Mutating a nanobody against UPF0235 protein DCMF_09315

The target was UPF0235 protein DCMF_09315, from Peptococcaceae.

Target sequence: MIDLVDKGNRIAFKVKVQPRASKSEIAGIIGDAVKLRITSPPVDGAANEAVIRFFADLFRKPAKDIAIISGLLSRNKIVEISGLSLSEAKKAFQIE

Starting nanobody, numbered sequentially along the chain: EVQLVESGGGLVQAGGSLRLSCVASGIISSDSTLAWYRQPPGNERDWVATIIVGGTFYADSVKGRFTVSRDNAKNTLYLQMNSLEPEDTATYYCWDENNRIWGQGTLVTVSS

Computed backbone of the complex, before any changes:
């Protein structure tokens, strides 16, 4: 079951990142995390930028509203999104 | 200038428990992101757990066995480790995401 931390006007969650994929996409929920495939190489800066851009596009938000608040050098990242409700997150991740 | 000092490591038998502490020399904001990482012998440093305002997150390998917590009054981050296994053997490091600083590490050895 995914762990969504609702901080009111911000939602934080775990993302497991798979770089060098053929396309960028959410590959589902695996355990407590969003599995995210990205096309970028596994270089930390490129992977982090691709994660931010993906969620900015998905939720139609500026990049400044998307933060990787933990795990900048890890496949397991904690992403926080400003201005996102719990219900919006659940709908996007297809968990109701 | 914040410094982090881990303690509580040692030798423990498989199935046992340890509690690690990380004491900060300066004031850590209550909204800081703090984490534990570990480096098994001969391997890269791996993420273990993160605590943020309102929540905690764990690596799959430790979820259900490890608990991260903090005591803001004592400027201390904790890692309670239960049901320890030999693969948990590593040097454990405290990480302050806001100040981008590591502690010096505390060694945990789990014997079979």
């Amino acid at each position: 079951m995914i762990d969504l931390v609702d901080k009111g006007n911000r939602i934080a969650f775990k993302v497991k990142v798979q770089p060098r994929a053929s396309k960028s996409e959410i590959a589902g929920i695996i355990g407590d995390a969003v599995k995210l495939r990205i096309t970028s190489p596994p270089v930390d800066g490129a992977a982090n930028e691709a994660v931010i851009r993906f969620f900015a596009d998905l939720f139609r938000k500026p990049a400044k509203d998307i933060a990787i608040i933990s795990g900048l050098l890890s496949r397991n990242k904690i992403v926080e999104i400003s201005g996102l409700s719990l219900s919006e997150a659940k709908k996007a991740f297809q968990i109701e | 200038e914040v410094q982090l000092v881990e303690s509580g490591g040692g030798l423990v038998q498989a199935g046992g428990s340890l509690r690690l502490s990380c004491v900060a020399s300066g004031i850590i904001s209550s909204d800081s992101t703090l984490a534990w990482y570990r480096q098994p012998p001969g391997n890269e440093r791996d993420w273990v757990a993160t605590i943020i305002v309102g929540g905690t997150f764990y690596a799959d390998s430790v979820k259900g066995r490890f608990t991260v917590s903090r005591d803001n009054a004592k400027n201390t981050l904790y890692l309670q480790m239960n049901s320890l296994e030999p693969e948990d053997t590593a040097t454990y490091y405290c990480w302050d995401e806001n100040n981008r600083i590591w502690g010096q590490g505390t060694l945990v050895t789990v014997s079979s």

Every structure and every effect on binding described here was computed, not measured.

1. The first variant changed the binder's phenylalanine 57 to tyrosine and tyrosine 58 to phenylalanine, both in CDR2. Phe57 lay against the target's Val5, Ala12, Phe13 and Ile78, while the backbone of Tyr58 hydrogen-bonded to target Lys14. Per the model, the pair probably impaired recognition severely, so the starting design remained the parent. The variant could not be placed reliably. A backbone bond should survive a side-chain swap, which made the new hydroxyl at 57, facing a largely nonpolar patch, the likelier culprit.

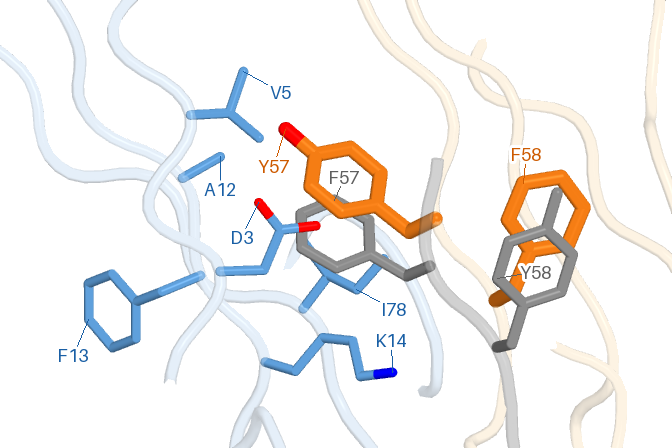
Phenylalanine 57 to tyrosine and tyrosine 58 to phenylalanine near target Val5, Ala12, Phe13, Lys14 and Ile78, with old side chains gray, new ones orange and target residues blue. Here and below, any dashes link polar atoms that lie close in one sampled model; some don't hold up in repeat predictions, and the text doesn't count them.

2. Phenylalanine 57 to tyrosine was next paired with arginine 100 to glycine in CDR3, where the arginine only grazed target Leu72. With these in the binder, predicted affinity fell steeply, and the parent was kept. Again no dependable binding mode emerged. Tyr57 was common to both variants, which strengthened the suspicion against it, although a glycine could also have loosened CDR3.

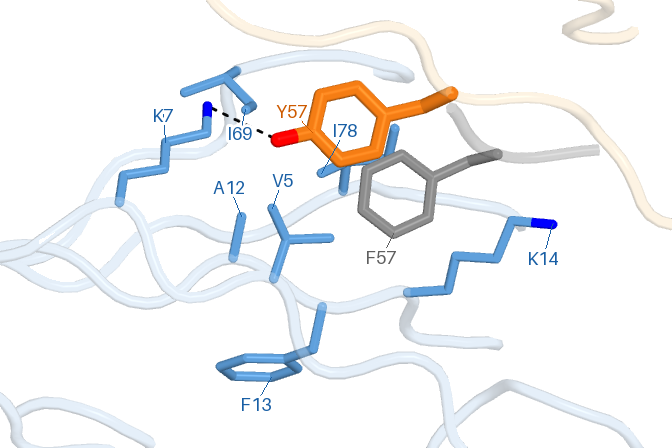
Phenylalanine 57 to tyrosine, with target Val5, Ala12, Phe13 and Ile78.

3. Two CDR2 mutations came together, valine 53 to glutamine and alanine 59 to leucine. Val53 brushed the target's Val5 and Lys7, and Ala59 brushed its Lys14. This variant was predicted to bind more tightly and became the parent. Gln53 kept the same faint contacts, and Leu59 additionally just reached target Asn76. Glutamine may suit an edge beside a lysine, and leucine may cover a little more surface, but such light contacts neither explained the gain nor showed which mutation supplied it.

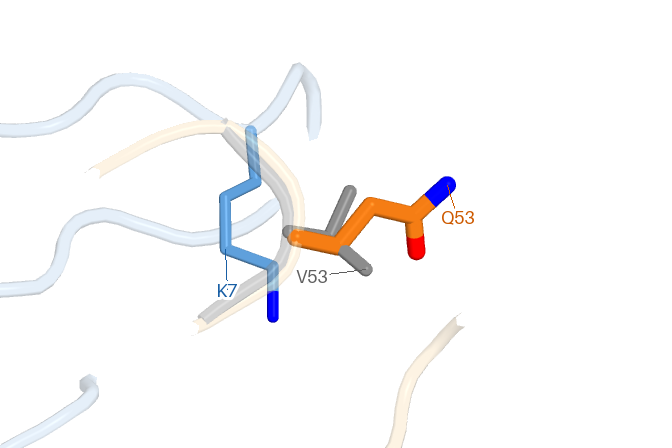
Valine 53 to glutamine beside target Lys7.

4. Alanine 35 to threonine in CDR1 was combined with phenylalanine 57 to aspartate. Ala35 scarcely met target Ser70, whereas Phe57 covered the target's patch around Ala12 and Ile78. In the prediction this looked like a much worse binder than the parent, and it was dropped. The nanobody adopted a different pose, with Asp57 against target Ser70 and Leu72 and hydrogen-bonded to the Gly71 backbone, while Thr35 made no lasting contact. Burying a carboxylate where the ring had been was probably too costly.

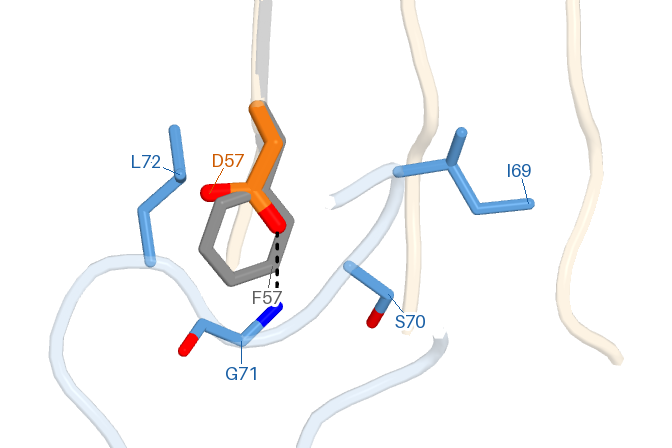
Phenylalanine 57 to aspartate, with the old binder laid onto the new pose near target Ile69, Ser70, Gly71 and Leu72.

5. Threonine 33 to valine was tried alone. This CDR1 residue lightly touched the target's Ile69 and Ser70. The mutation was computed to stabilize the complex and was carried forward. Val33 made the same glancing contacts, so no new interaction accounted for the improvement. Valine has nearly the shape of threonine, with a methyl replacing the hydroxyl, and that less polar surface plausibly sat more comfortably beside the target's isoleucine.

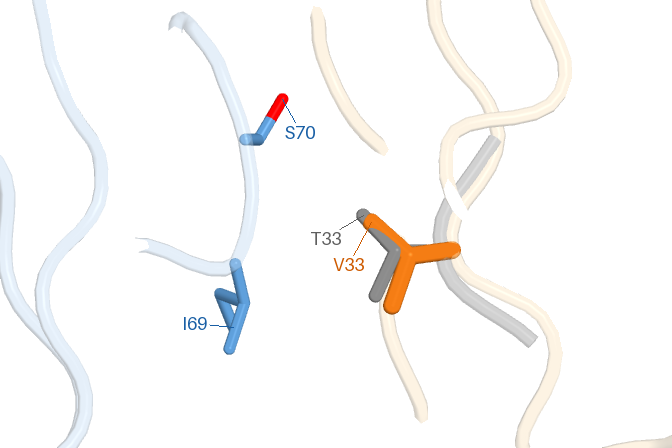
Threonine 33 to valine next to target Ile69 and Ser70.

6. In CDR2, isoleucine 52 went to lysine. In the parent, Ile52 rested against both Val5 and Ile69 of the target. The mutation pushed predicted binding sharply downward and was not retained. The model found no convincing arrangement of the complex. Most likely a long, charged side chain was a poor substitute for a compact hydrophobic one between these aliphatic neighbors, and the target's nearby Lys7 may have added repulsion.

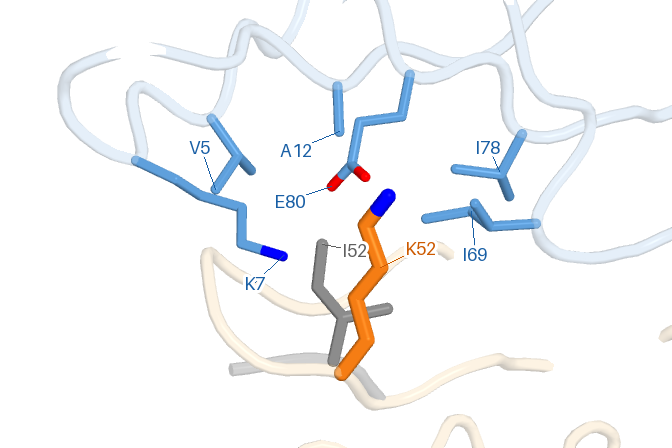
Isoleucine 52 to lysine, laid onto the parent's pose among target Val5, Lys7, Ala12, Ile69 and Ile78.

7. This variant carried valine 33 to serine and threonine 50 to serine. Val33 skimmed the target's Ile69 and Ser70, and Thr50, in CDR2, both leaned on Ser70 and hydrogen-bonded to it. According to the model, recognition probably suffered badly, and the parent stood. Ser50 kept the hydrogen bond but lost the packing, and Ser33 bonded to the backbone of target Ile69. Binder Trp95 and Trp102 picked up target Leu73, while binder Asp60 lost its salt bridge to target Lys16. Hydrogen bonds apparently could not make up for the lost nonpolar bulk.

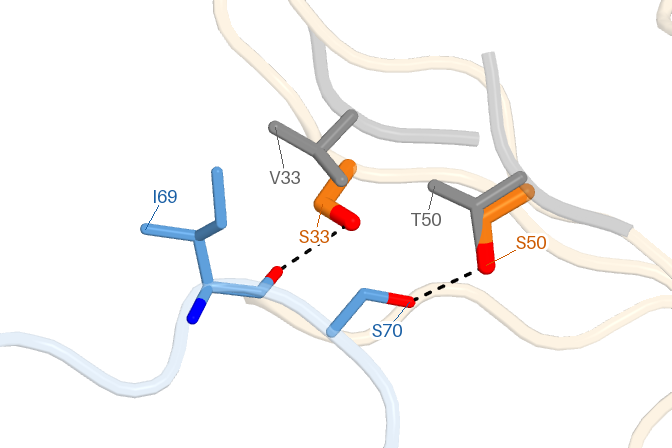
Threonine 50 to serine and valine 33 to serine, facing target Ile69 and Ser70.

8. Glycine 54 to proline and glycine 55 to alanine altered adjacent CDR2 residues, each in marginal contact with target Val5. Modelled affinity dropped a long way, and neither was kept. Ala55 settled against Val5, but Pro54 had no persistent contact. Binder Trp47 shifted from target Lys14 toward Ser70 and Gly71, and the salt bridge from binder Lys63 to target Asp3 disappeared, as did the hydrogen bond from binder Glu97 to Ser70. The glycines may have allowed a backbone turn that positioned the rest of the interface.

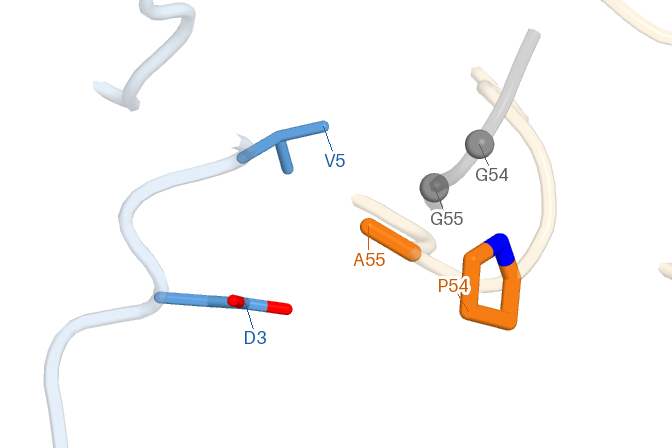
Glycine 54 to proline and glycine 55 to alanine near target Asp3 and Val5.

9. Threonine 50 to isoleucine came with asparagine 99 to arginine in CDR3. Thr50 had its packing and hydrogen bond at target Ser70, while Asn99 made no consistent contact. The variant was predicted to be tighter than the parent and replaced it. Ile50 gave up the hydrogen bond but spanned target Ser70 and Ile78, and Arg99 stayed off the target. Binder Trp47 gained a hydrogen bond to the target's Asn76 backbone and Gln53 closed against its Lys7, though binder Glu97 lost a bond to the Gly71 backbone. Better hydrophobic filling at 50 was the natural reading, but the two mutations were never separated.

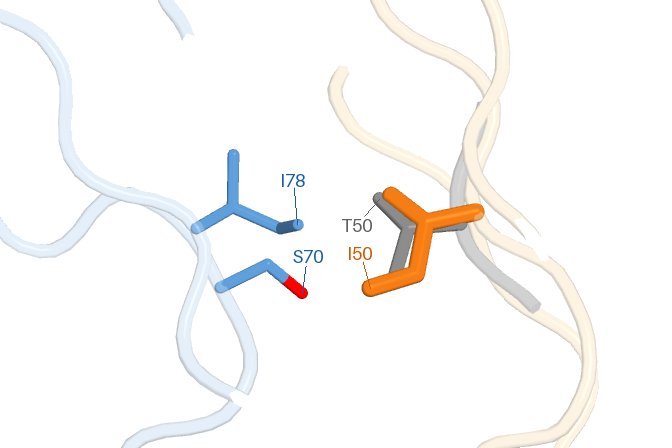
Threonine 50 to isoleucine, with target Ser70 and Ile78.

10. Phenylalanine 57 to tyrosine was tested with leucine 59 to alanine. Phe57 still occupied its nonpolar patch, and Leu59 lay at the fringe of the target's Lys14 and Asn76. The result looked like a far weaker binder in the model, which could not settle on a pose, and the parent was unchanged. Ala59 had been compatible with docking in the starting design, so Tyr57 was again the main suspect, although it was never tested alone.

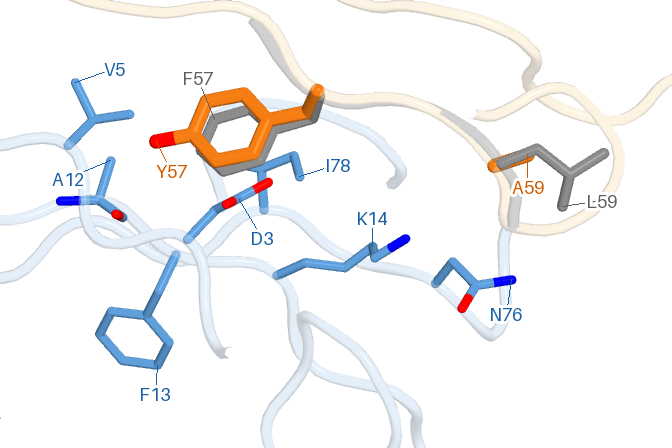
Phenylalanine 57 to tyrosine and leucine 59 to alanine, laid onto the parent's pose near target Val5, Ala12, Lys14, Asn76 and Ile78.

11. Glycine 54 to alanine added a single methyl group where the binder just reached target Val5. The computed outcome was a strongly destabilized complex, so the glycine stayed. Ala54 pressed against target Lys7, while the binder lost the contacts of Ile52 with Val5 and Gln53 with Lys7, along with the salt bridge from Lys63 to Asp3. So large an effect from so small a group suggested that this position needed glycine's lack of bulk or its backbone freedom.

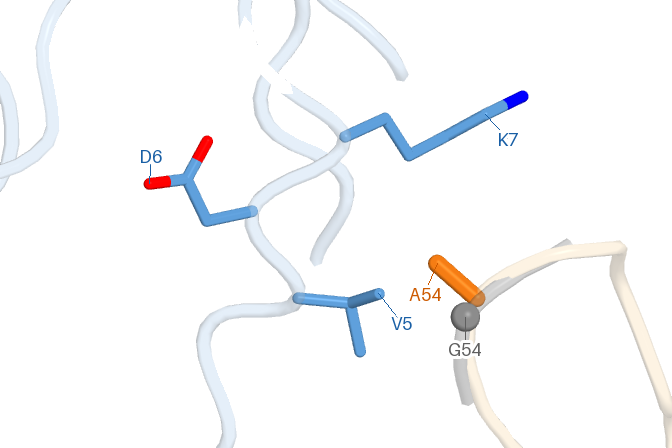
Glycine 54 to alanine alongside target Val5, Asp6 and Lys7.

12. Isoleucine 52 to valine was combined with glutamate 97 to tryptophan in CDR3. Ile52 bridged the target's Val5 and Ile69, and Glu97 lay against Ile69 and Ser70, hydrogen-bonding to the serine. Together they drove expected binding far down and were discarded. Val52 met target Lys7 instead of its former partners. Trp97 retained only Ile69, and binder Tyr37 now bonded to Ser70. Either the shorter reach at 52 or the bulky ring replacing a polar contact at 97 could have been responsible.

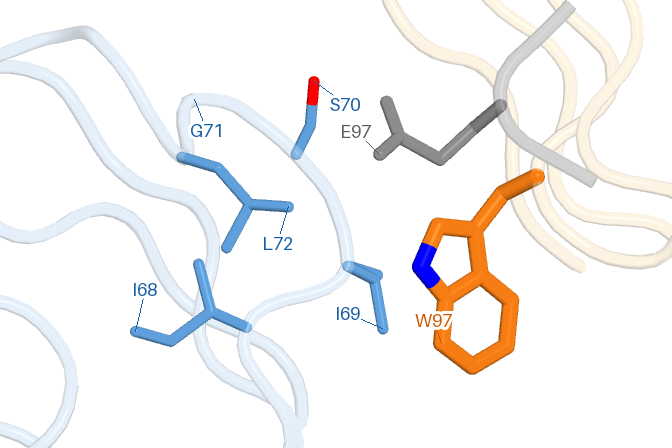
Glutamate 97 to tryptophan near target Ile69, Ser70, Gly71 and Leu72.

13. The next variant had glycine 55 to leucine and phenylalanine 57 to asparagine. Gly55 grazed target Val5, which Phe57 also contacted along with Ala12, Phe13 and Ile78. The model indicated that recognition was probably greatly impaired, and the parent was retained. No trustworthy pose was obtained. A small polar amide would cover the hydrophobic patch poorly, and leucine may also have crowded the turn.

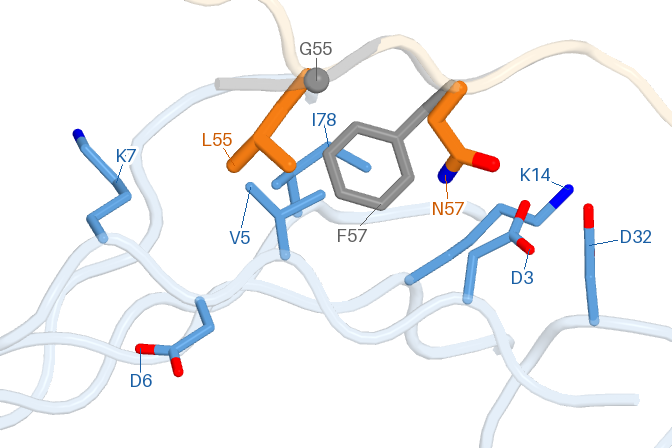
Phenylalanine 57 to asparagine and glycine 55 to leucine, laid onto the parent's pose near target Val5, Lys7, Lys14 and Ile78.

14. Phenylalanine 57 to valine, on its own, removed the ring from the target's Val5, Ala12, Phe13 and Ile78 while keeping the position nonpolar. Predicted affinity fell heavily, and Phe57 was kept. The complex no longer had a well-defined geometry. This variant isolated the position and indicated that hydrophobicity alone was insufficient: the patch seemed to need the reach and flat face of the phenyl ring.

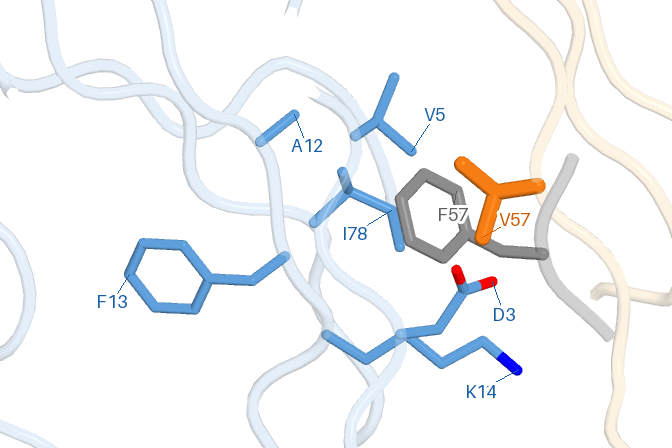
Phenylalanine 57 to valine, with target Val5, Ala12, Phe13 and Ile78.

15. Valine 33 to aspartate and glycine 55 to aspartate placed carboxylates at two lightly engaged positions, the first by the target's Ile69 and Ser70 and the second by its Val5. The variant was predicted to be much looser than the parent and was set aside. It could not be docked with any certainty. Both charges would have faced aliphatic side chains, probably shedding water with little compensation, and losing the glycine may have hurt independently.

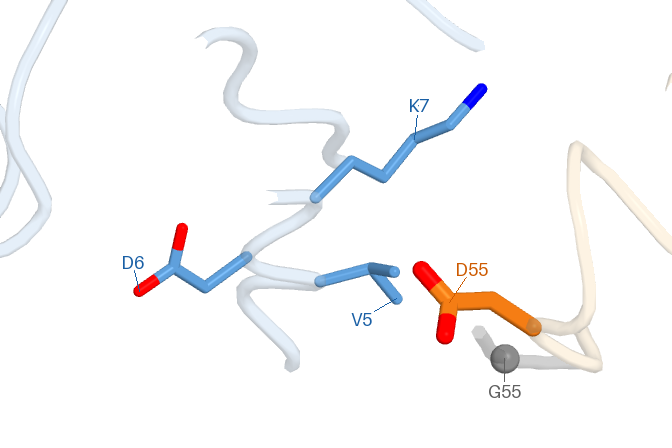
Glycine 55 to aspartate, laid onto the parent's pose beside target Val5, Asp6 and Lys7.

16. Isoleucine 52 to glycine deleted the side chain that linked target Val5 and Ile69. Computationally this looked like a far poorer binder, with no reliable pose, so the parent stayed. Since glycine brought no charge or bulk, the likely cause was the missing hydrophobic filling, perhaps with a floppier loop. That reading also fitted the lysine and valine variants at this position.

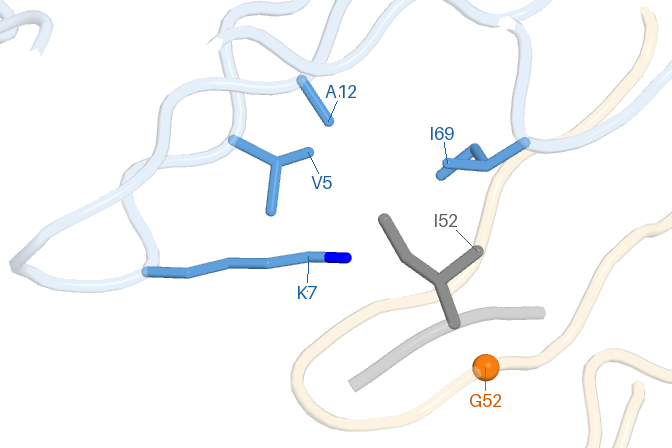
Isoleucine 52 to glycine among target Val5, Lys7, Ala12 and Ile69.

17. Valine 33 to histidine was paired with glutamate 97 to glutamine. Both binder residues faced the target's Ile69 and Ser70, Val33 loosely and Glu97 closely, with a hydrogen bond to the serine. The modelled complex was greatly destabilized, and the pair was not adopted. His33 lay against Ile69, but Gln97 only brushed it and lost Ser70, while binder Gln53 left target Lys7. The larger histidine may have displaced its neighbor, or the amide may have been a weaker acceptor than the carboxylate.

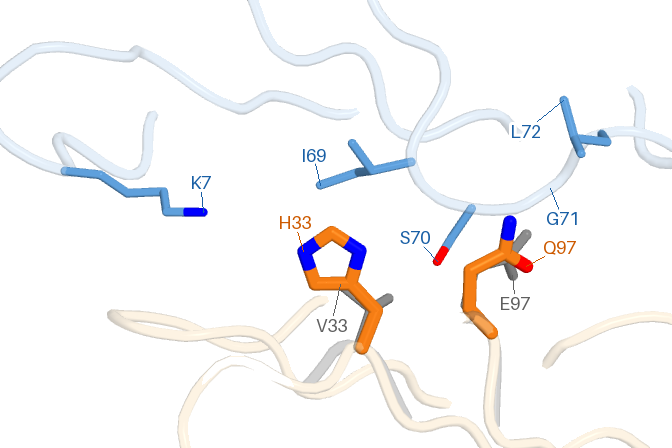
Glutamate 97 to glutamine and valine 33 to histidine, with target Lys7, Ile69, Ser70 and Gly71.

18. Isoleucine 50 to arginine came with glutamine 53 to lysine. Ile50 sat against the target's Ser70 and Ile78, and Gln53 against its Lys7. These mutations sent predicted binding steeply downward, leaving the parent in place. No credible pose was found. Arginine was probably too long and too charged for the space beside Ile78, and Lys53 would have faced a like charge, so either could have contributed.

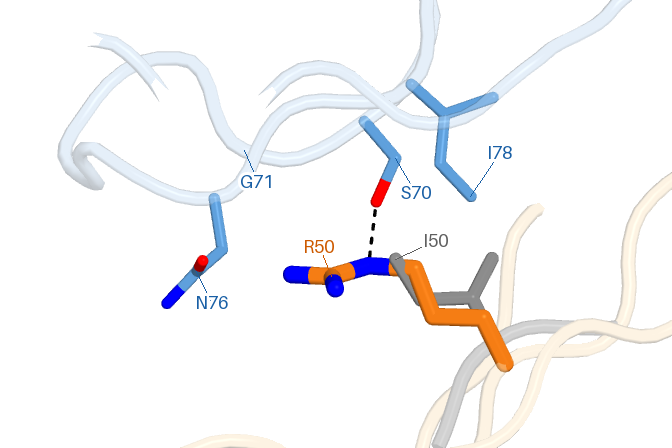
Isoleucine 50 to arginine near target Ser70, Gly71, Asn76 and Ile78.

The best design overall was variant 9, predicted to bind far better than the start and with a confidently modelled interface. It carried threonine 33 to valine, threonine 50 to isoleucine, valine 53 to glutamine, alanine 59 to leucine and asparagine 99 to arginine.

Final sequence: EVQLVESGGGLVQAGGSLRLSCVASGIISSDSVLAWYRQPPGNERDWVAIIIQGGTFYLDSVKGRFTVSRDNAKNTLYLQMNSLEPEDTATYYCWDENRRIWGQGTLVTVSS

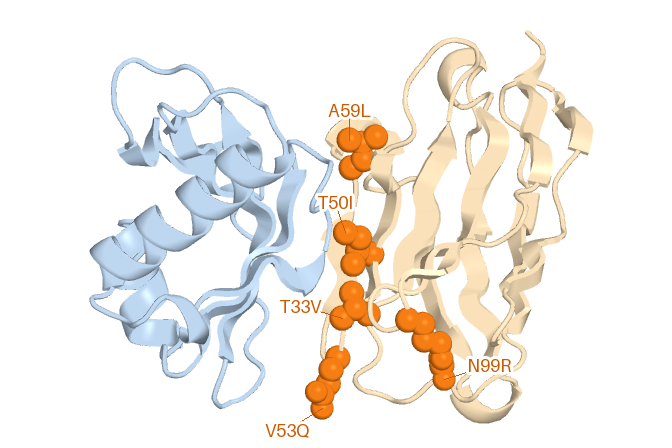
The whole final complex, with the target pale blue, the binder pale orange and side chains that differ from the start as orange spheres.

The predictions favored a closely fitted hydrophobic center built mainly from CDR2: phenylalanine at binder position 57 over the target's Val5, Ala12, Phe13 and Ile78, and isoleucine at 52 between Val5 and Ile69. They also favored valine at 33 near Ile69, glycine at 54 and, on evidence from paired mutations only, isoleucine at 50 and glycine at 55.

Around that center, the favored design held binder Trp47 against the target's Lys14, Asn76 and Ile78, with hydrogen bonds from binder Asp46 to target Ser74, the Tyr58 backbone to Lys14, and Glu97 to Ser70. Binder Asp60 formed salt bridges with target Lys14 and Lys16, and binder Lys63 with target Asp3 and Asp32. Of these binder side chains, only Tyr58 and Glu97 were varied, and never alone. The predictions argued against putting charges or hydroxyls into the hydrophobic center, shrinking its side chains, or adding bulk to the glycine turn.